The starting design is a nanobody (VHH) of 119 residues, modelled against a winged helix-turn-helix domain-containing protein from Pseudomonadota.

The target sequence, which may be one domain of that protein: MTKPGALFLTEAQIAARIGIEVDAFKIALPALTKTGFPQPDPLFAGRRYWPACQAFLDRRYGLTSSSPSAIPALDEEEPWKRTRSA

The starting nanobody: EVQLVESGGGVVQPGGSLRLSCAASGSTIFHMHLYWYRQAAGIERELIATISSKRLWYYVDSVKGRFTISRDNSENTMYLQMNSLRAEDTGLYYCAAEHYNTEYHYLYWGQGTLVTVSS

This is the structural model for those sequences.
């Protein structure tokens, strides 16, 4: 059961956040992983750090540029993230 | 528990074909996500193809267009048709399976079947 604000999610929970069925997500995972999708972490039950997953998806679809301060703990500064891609 | 047994491996010349089978027992594969992996000597096991319970599929680039993954739920068996084989396809081929929607990743593994492509 996912608690509100949980940071480490299962593949099923990530699929739900994305809005696709888990079988479709599992099919996409190998391709996503080749381009840098966050790996599961054995220290956290094989779950993935969701803020990193979300940041990956944002970058893939051009919502944010790579920034030296792209630390997942907090959102970057302004709602418009028009910094140049690195 | 699910047991997986691969078969169909052997020695073949470059350009040849083989068909691998992965027979499951102990539970139906109907609701499982299925994988083929391979392991060449001195290399970590790598995913090569996967197929969902709804028959969506993915192949790594090195085998796409040459290999075809399929499943036959009525025979509780998964297949890998390998065409246009190359020397770099040599290795131990494993099938793997997992249930969907688990809180912990647990893969059931076969024992592997050896494929040797040599001239």
């Amino acid at each position: 059961m996912t608690k509100p604000g949980a940071l480490f999610l299962t593949e099923a929970q990530i699929a739900a956040r994305i809005g696709i069925e888990v079988d479709a997500f599992k099919i996409a995972l190998p391709a996503l992983t080749k381009t840098g999708f966050p790996q599961p972490d054995p220290l956290f039950a094989g779950r993935r750090y969701w803020p990193a997953c979300q940041a990956f998806l944002d970058r893939r679809y051009g919502l944010t540029s790579s920034s030296p301060s792209a630390i997942p703990a907090l959102d970057e500064e302004e709602p418009w993230k028009r910094t140049r891609s690195a | 528990e699910v047991q997986l047994v691969e078969s169909g491996g052997g020695v073949v010349q470059p350009g040849g074909s083989l068909r691998l089978s992965c027979a499951a027992s102990g539970s139906t594969i109907f609701h499982m996500h299925l994988y083929w992996y391979r392991q060449a000597a001195g290399i970590e096991r790598e995913l090569i193809a996967t197929i969902s319970s709804k028959r969506l599929w993915y192949y790594v680039d090195s085998v796409k267009g040459r290999f075809t993954i399929s499943r036959d739920n009525s025979e509780n068996t998964m297949y890998l048709q390998m065409n246009s084989l190359r020397a770099e396809d040599t290795g131990l081929y494993y099938c793997a399976a997992e249930h969907y929607n688990t809180e912990y990743h647990y893969l059931y593994w076969g024992q592997g079947t050896l494929v040797t492509v040599s001239s």

Every structure and outcome here comes from computation, and no affinity has been measured. Residues are numbered sequentially along each chain, not by an antibody scheme.

The nanobody lies along the largely helical stretch of the target from Val22 to Lys34. His33 of CDR1 rests against target Lys26 and Ile27. In CDR2, Ser52 meets target Asp23 and Ile27, Leu56 covers Ala24 and Ile27, Tyr58 lies on Pro30 and Ala31, and Lys54 forms a salt bridge with Glu21. The framework also takes part, with Leu47 on target Pro30 and Asp61 paired with target Lys34. In CDR3, Tyr100 packs against target Val22, Asp23 and Lys26, and Tyr104 reaches target Ala45. Glu98 of the same loop pairs with target Lys26 while sitting near the like charge of target Glu11. Each step changes the best design so far and is compared with it.

The first step changes binder His33 to Leu, replacing the ring that rests on target Lys26 and Ile27. Predicted binding is weaker, and the variant has no reliable pose, so its new contacts cannot be read. Leucine might seem a good partner for isoleucine, but this patch also includes a charged lysine, which may be better served by a flat, partly polar ring. His33 stays.

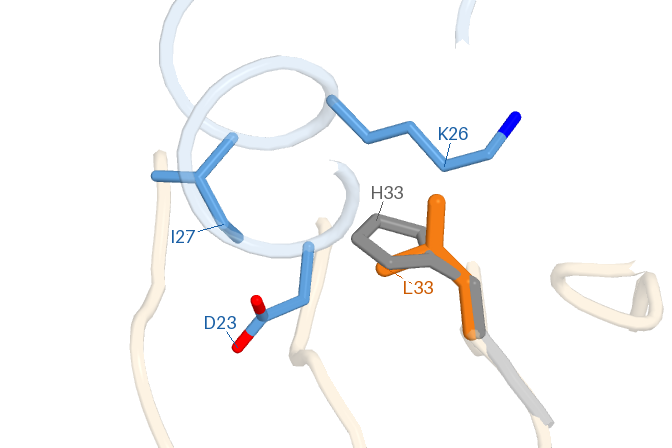
Binder His33 to Leu is overlaid on the earlier pose, with the old side chain in gray, the new one in orange, and target Asp23, Lys26 and Ile27 in blue. Throughout, dashed lines are the polar contacts of just the one model drawn; only those that persist from model to model count as bonds in the text.

Next come two substitutions in CDR3, Tyr100 to Asn and Glu103 to Lys. The tyrosine covers target Val22, Asp23 and Lys26, while the glutamate only grazes target Thr10, Ala45 and Arg47. The result is a large predicted loss, with no dependable placement of the binder. Asparagine offers much less packing surface than tyrosine, and lysine brings a positive charge toward target Arg47. Either could be responsible, and neither is kept.

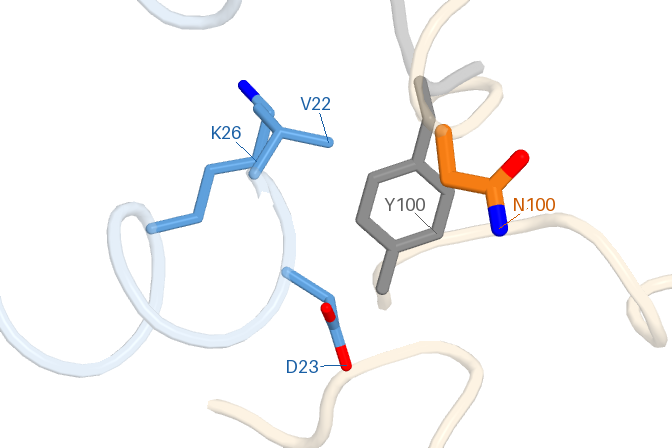
Binder Tyr100 to Asn is laid onto the earlier pose beside target Val22, Asp23 and Lys26.

In CDR2, Trp57 to Tyr puts a smaller aromatic group at a position that only brushes target Ile27. Predicted affinity falls, so the tryptophan remains. The variant's pose is uncertain, and the faint original contact does not explain the loss.

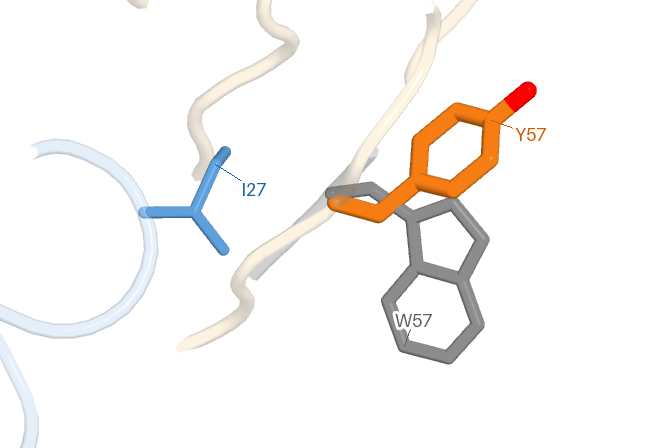
Binder Trp57 to Tyr is shown on the earlier pose with target Ile27.

The following step combines binder Tyr100 to Glu with Glu103 to Asp. It removes the ring from target Val22, Asp23 and Lys26 and shortens the acid near target Thr10, Ala45 and Arg47. Predicted binding is much weaker, and no clear pose emerges. Glutamate at 100 could in principle pair with target Lys26, but it gives up aromatic packing and would also lie near the negative Asp23. That is a plausible cost, although the shorter side chain at 103 may contribute too.

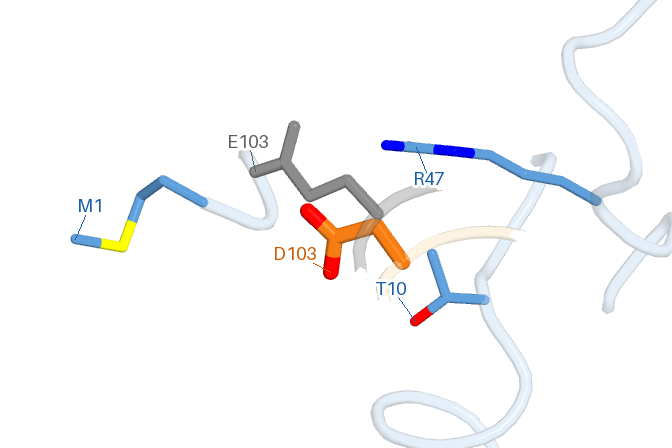
Binder Glu103 to Asp is overlaid on the earlier pose near target Met1, Thr10 and Arg47.

Binder Glu103 to Ser then alters the light contact with target Thr10, Ala45 and Arg47 on its own. This gives a predicted loss and leaves the binder's placement unsettled. The glutamate may supply a useful attraction to target Arg47, since charges can interact without close packing, or it may help shape CDR3.

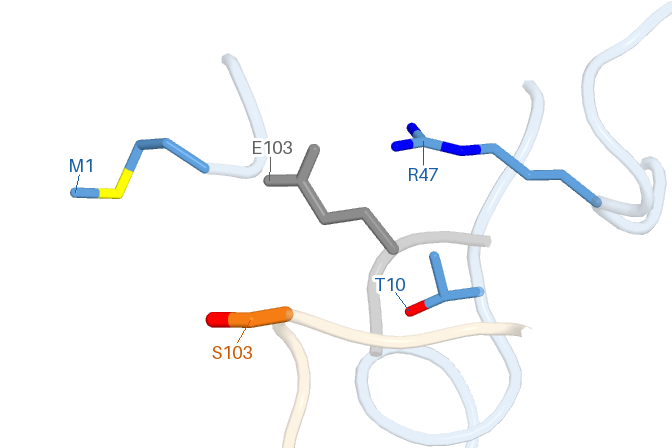
Binder Glu103 to Ser is placed on the earlier pose with target Met1, Thr10 and Arg47.

One position along the binder, Tyr104 to Gln exchanges the ring lying against target Ala45 for a flexible amide. Predicted binding weakens. The modelled pose is too uncertain to show what glutamine touches, but alanine presents only a methyl group, which probably suits an aromatic face better than a polar side chain.

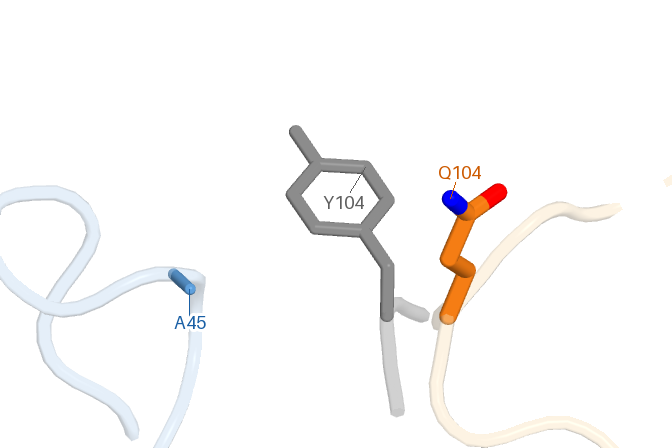
Binder Tyr104 to Gln is shown beside target Ala45.

Binder Tyr58 to Met and Glu103 to Trp are made together. Tyr58 lies over target Pro30 and Ala31, and Glu103 skims target Thr10, Ala45 and Arg47. Predicted affinity falls sharply, without a trustworthy pose. Aromatic rings often stack well on proline, an arrangement methionine cannot reproduce, while tryptophan at 103 removes a charge and adds bulk. The two effects cannot be separated, and the starting design is still the best design so far.

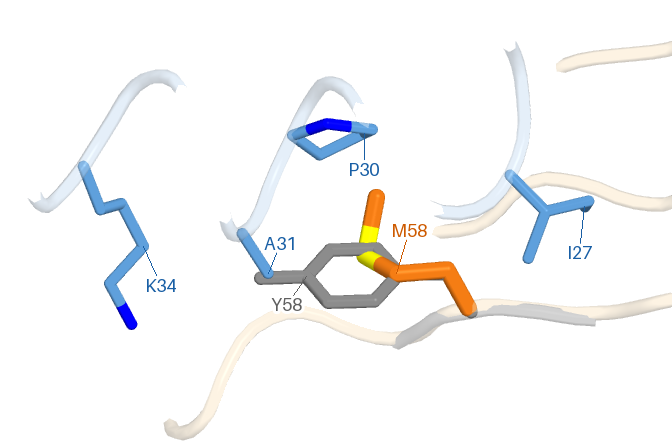
Binder Tyr58 to Met is laid onto the earlier pose among target Ile27, Pro30, Ala31 and Lys34.

The next substitution is His105 to Glu in CDR3, where the histidine makes only glancing contact with target Glu11 and Lys26. It brings a predicted gain and is carried forward. Glu105 packs against target Thr10, Glu11 and Gly46, accepts a hydrogen bond from the backbone of Glu11, and forms a salt bridge with Lys26. These interactions apparently outweigh the cost of approaching the negative side chain of Glu11. Other parts of CDR3 engage as well: Glu98 now packs against target Lys26, Asn101 meets target Ala12, and Glu103 makes a backbone hydrogen bond with target Arg47. Some of the benefit may therefore come from seating the whole loop more closely.

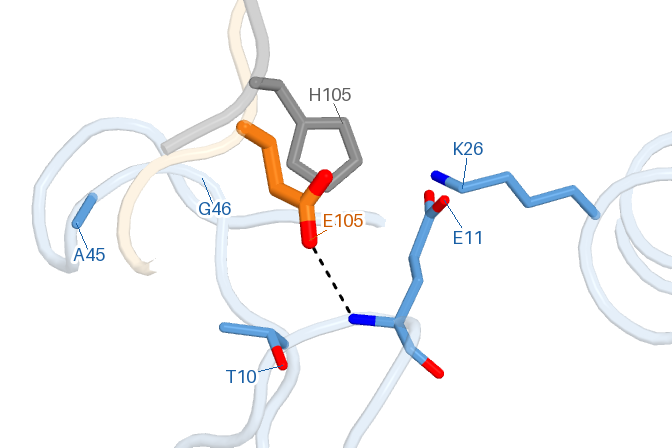
Binder His105 to Glu is shown with target Thr10, Glu11, Lys26, Ala45 and Gly46.

With Glu105 in place, binder Thr102 to Tyr enlarges a residue that just reaches target Thr10. Predicted binding is far weaker, and the threonine is retained. There is no reliable pose to explain why. One possibility is that the loop, with its present sequence, cannot easily arrange itself around the larger residue.

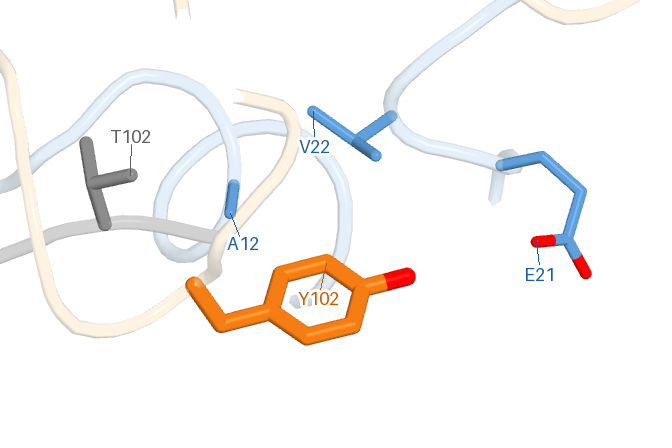
Binder Thr102 to Tyr is drawn with target Ala12, Glu21 and Val22.

In CDR1, Phe30 to Ser replaces a large hydrophobic side chain that has no consistent contact with the target. Predicted affinity rises, and the design with Ser30 and Glu105 becomes the best design so far. Serine makes no lasting target contact either, but binder Lys54 gains a salt bridge with target Asp23. The effect is presumably indirect, perhaps through the way CDR1 and CDR2 settle against each other.

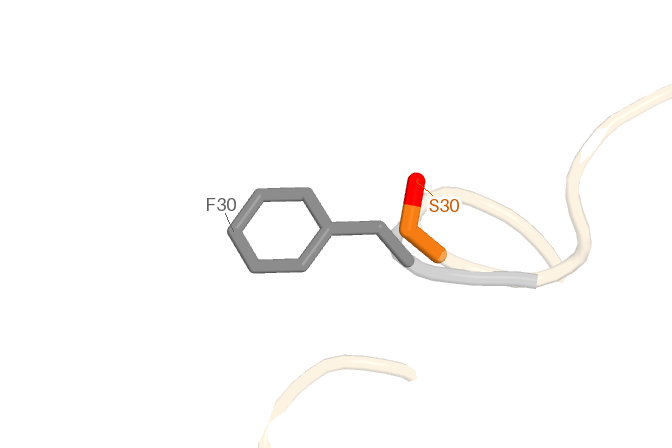
Binder Phe30 to Ser is shown with no target residue near enough to be drawn.

Back in CDR3, Tyr100 to Glu is paired with Tyr104 to Phe. The first tyrosine rests on target Val22, Asp23 and Lys26, and the second on target Ala45. A large predicted loss follows, with the binder's position unresolved, and both tyrosines stay. Phenylalanine preserves the ring at 104, so suspicion falls mainly on position 100, in line with the earlier pairs. That remains an inference, because none of these steps changes Tyr100 alone.

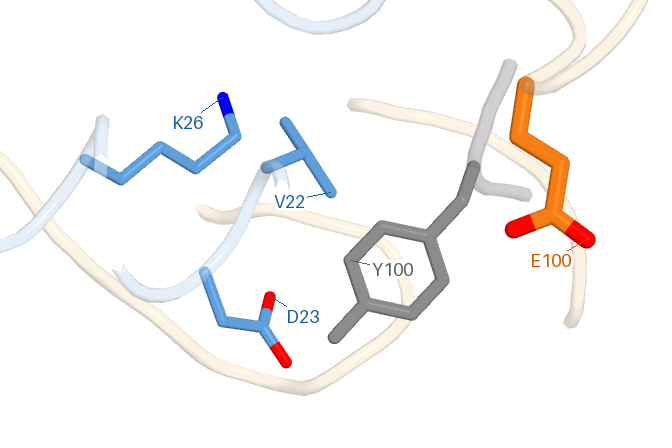
Binder Tyr100 to Glu appears beside target Val22, Asp23 and Lys26.

Binder Thr102 to Tyr is now made in the design carrying Ser30, where the threonine still only grazes target Thr10. Predicted affinity again falls steeply, and the pose is again uncertain. The change in CDR1 evidently does not help CDR3 accommodate this tyrosine.

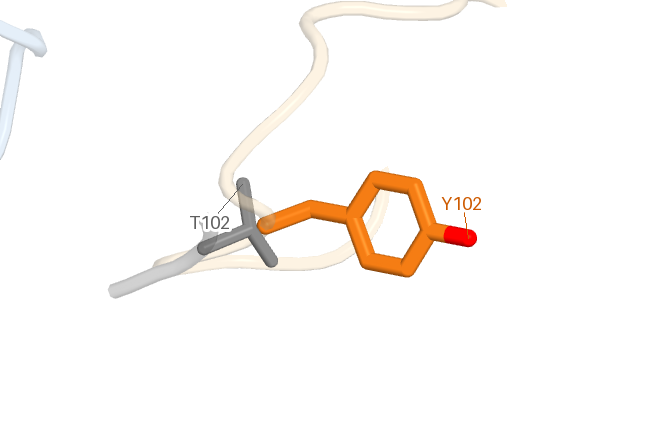
Binder Thr102 to Tyr is shown without target residues, as none lies close enough to draw.

The next step makes His99 to Glu together with Thr102 to Tyr in the binder. His99 has no regular partner on the target, and Thr102 has its faint contact with target Thr10. Predicted binding is stronger, and both substitutions join Ser30 and Glu105. Tyr102 makes backbone hydrogen bonds with target Thr10 and Gln13 and packs against Ala12 and Gln13. Elsewhere, binder Leu56 picks up target Asp23 as binder Ser52 loses its hydrogen bond and packing there, and binder Glu98 stops packing against target Lys26 while keeping the salt bridge.

This variant differs from the previous one only at position 99, so Glu99 is what makes the tyrosine acceptable in these predictions. Yet it has no persistent target contact itself, which suggests that it acts through the shape or charge of CDR3. Whether it would help without Tyr102 is untested.

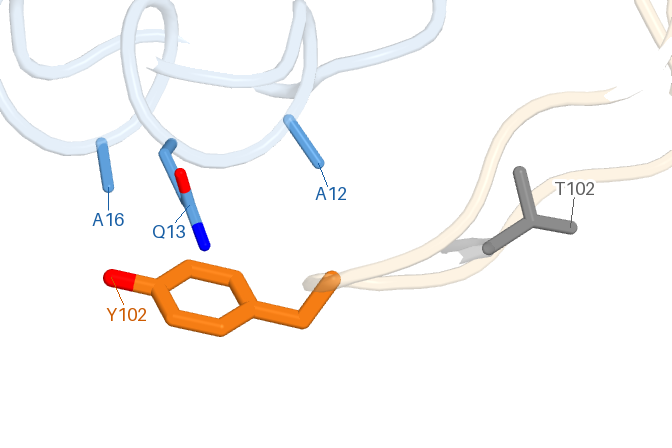
Binder Thr102 to Tyr is shown with target Ala12, Gln13 and Ala16, with the old binder laid onto the new pose.

Binder Glu98 to Asn shortens and neutralizes the side chain that pairs with target Lys26 and lies near target Glu11. The predicted loss is large, and no dependable pose remains. Removing the charge should ease repulsion from Glu11, so the likely reading is that the salt bridge to Lys26 is worth considerably more than that relief. Glu98 is kept.

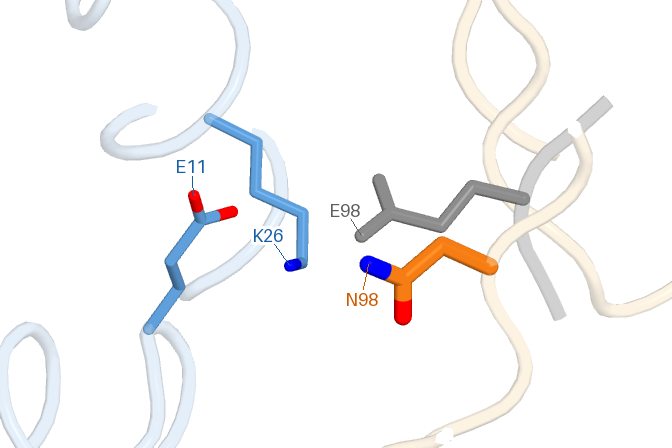
Binder Glu98 to Asn is drawn with target Glu11 and Lys26.

In CDR2, Ile51 to Glu puts a charge at a position in only marginal contact with target Ile27. Predicted binding becomes much weaker, and the variant cannot be placed with confidence. So light a contact hardly accounts for this. The residue at this position usually points into a nanobody's core, where a charge could disturb the support for CDR2.

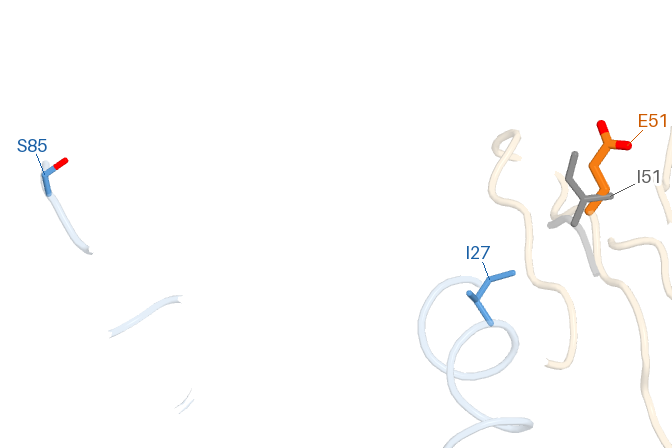
Binder Ile51 to Glu appears with target Ile27 and Ser85.

Binder Trp57 to Asp swaps the large ring at the edge of target Ile27 for a small acid. Predicted affinity is essentially unchanged, and the best design so far keeps its tryptophan. Aspartate brushes Ile27 in much the same way, while binder Leu56 loses its packing against target Asp23. A large aromatic group thus seems unnecessary here. The earlier loss with tyrosine, in a different background, is unlikely to be a simple matter of size.

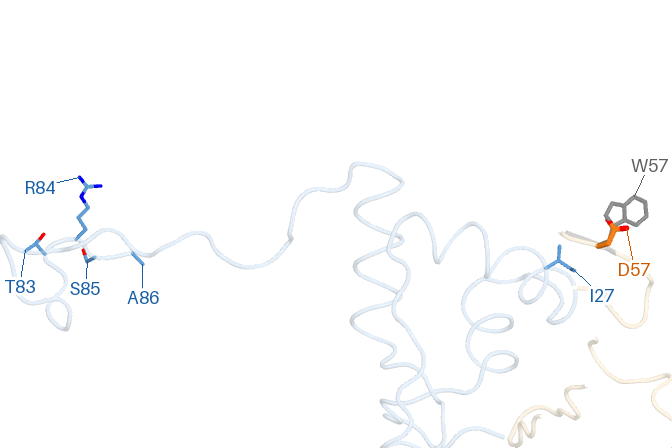
Binder Trp57 to Asp is shown with target Ile27, Thr83, Arg84, Ser85 and Ala86.

Another step in CDR2 joins Ser53 to Tyr with Tyr58 to Phe. Ser53 has no stable target contact, whereas Tyr58 covers target Pro30 and Ala31. Predicted affinity falls a long way, the pose is unreliable, and neither substitution is adopted. The added bulk at 53 may distort the loop, or the hydroxyl at 58 may matter more than its packing contacts suggest. This pair cannot distinguish the two.

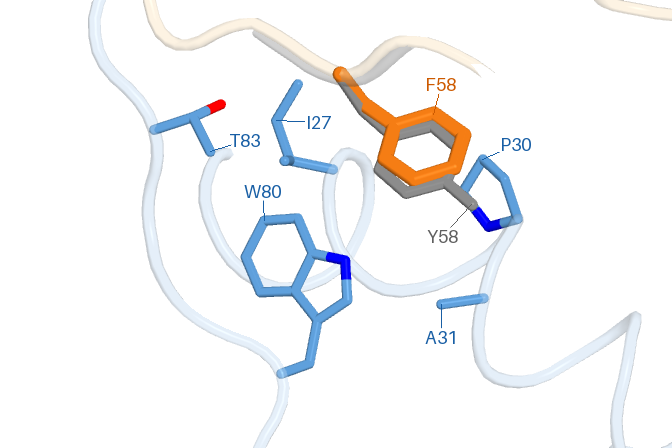
Binder Tyr58 to Phe is overlaid on the earlier pose with target Ile27, Pro30, Ala31, Trp80 and Thr83.

The best design overall carries Phe30 to Ser, His99 to Glu, Thr102 to Tyr and His105 to Glu. Its predicted binding is far stronger than that of the start, and its interface is modelled with confidence.

Its sequence: EVQLVESGGGVVQPGGSLRLSCAASGSTISHMHLYWYRQAAGIERELIATISSKRLWYYVDSVKGRFTISRDNSENTMYLQMNSLRAEDTGLYYCAAEEYNYEYEYLYWGQGTLVTVSS

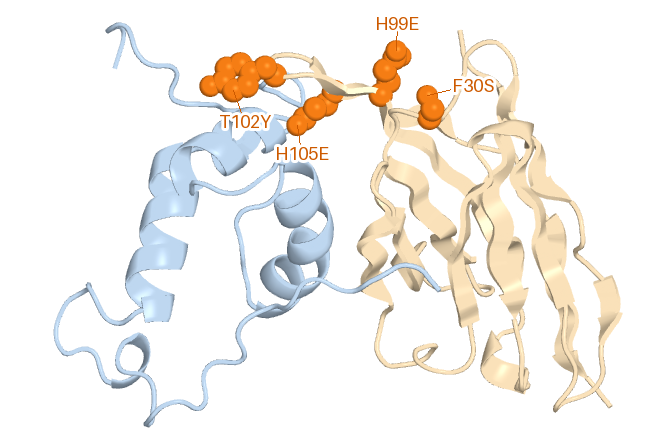
The whole final complex is shown with the target in pale blue, the binder in pale orange, and the side chains that differ from the start as orange spheres.

For this target, the predictions favor a binder that covers the stretch from Val22 to Ala31 with rings and nonpolar side chains. Binder Tyr100 lies on target Val22 and Lys26, His33 on Lys26 and Ile27, Leu56 on Asp23, Ala24 and Ile27, and Tyr58 and Leu47 on Pro30. Acids answer the target's lysines, with binder Glu98 at Lys26 and Asp61 at Lys34. Among these binder positions, single substitutions support His33 and Glu98, while the others rest on paired changes or modelled contacts alone.

The predictions also favor an acidic CDR3 that reaches target Thr10 to Gln13 and Arg47 through backbone hydrogen bonds, using binder Tyr102, Glu103 and Glu105. In the final model, Glu105 keeps its hydrogen bond to target Glu11, although its salt bridge with Lys26 no longer appears. Away from the contact surface, serine is preferred to phenylalanine at binder position 30.

The binder changes to avoid are Tyr102 without Glu99, leucine at 33, a charge like glutamate at 51, glutamine in place of the ring at 104, and shorter neutral residues in place of the acids at 98 and 103. Tyr100 and Tyr58 are also best left in place, since every pair of substitutions that alters either gives a large predicted loss.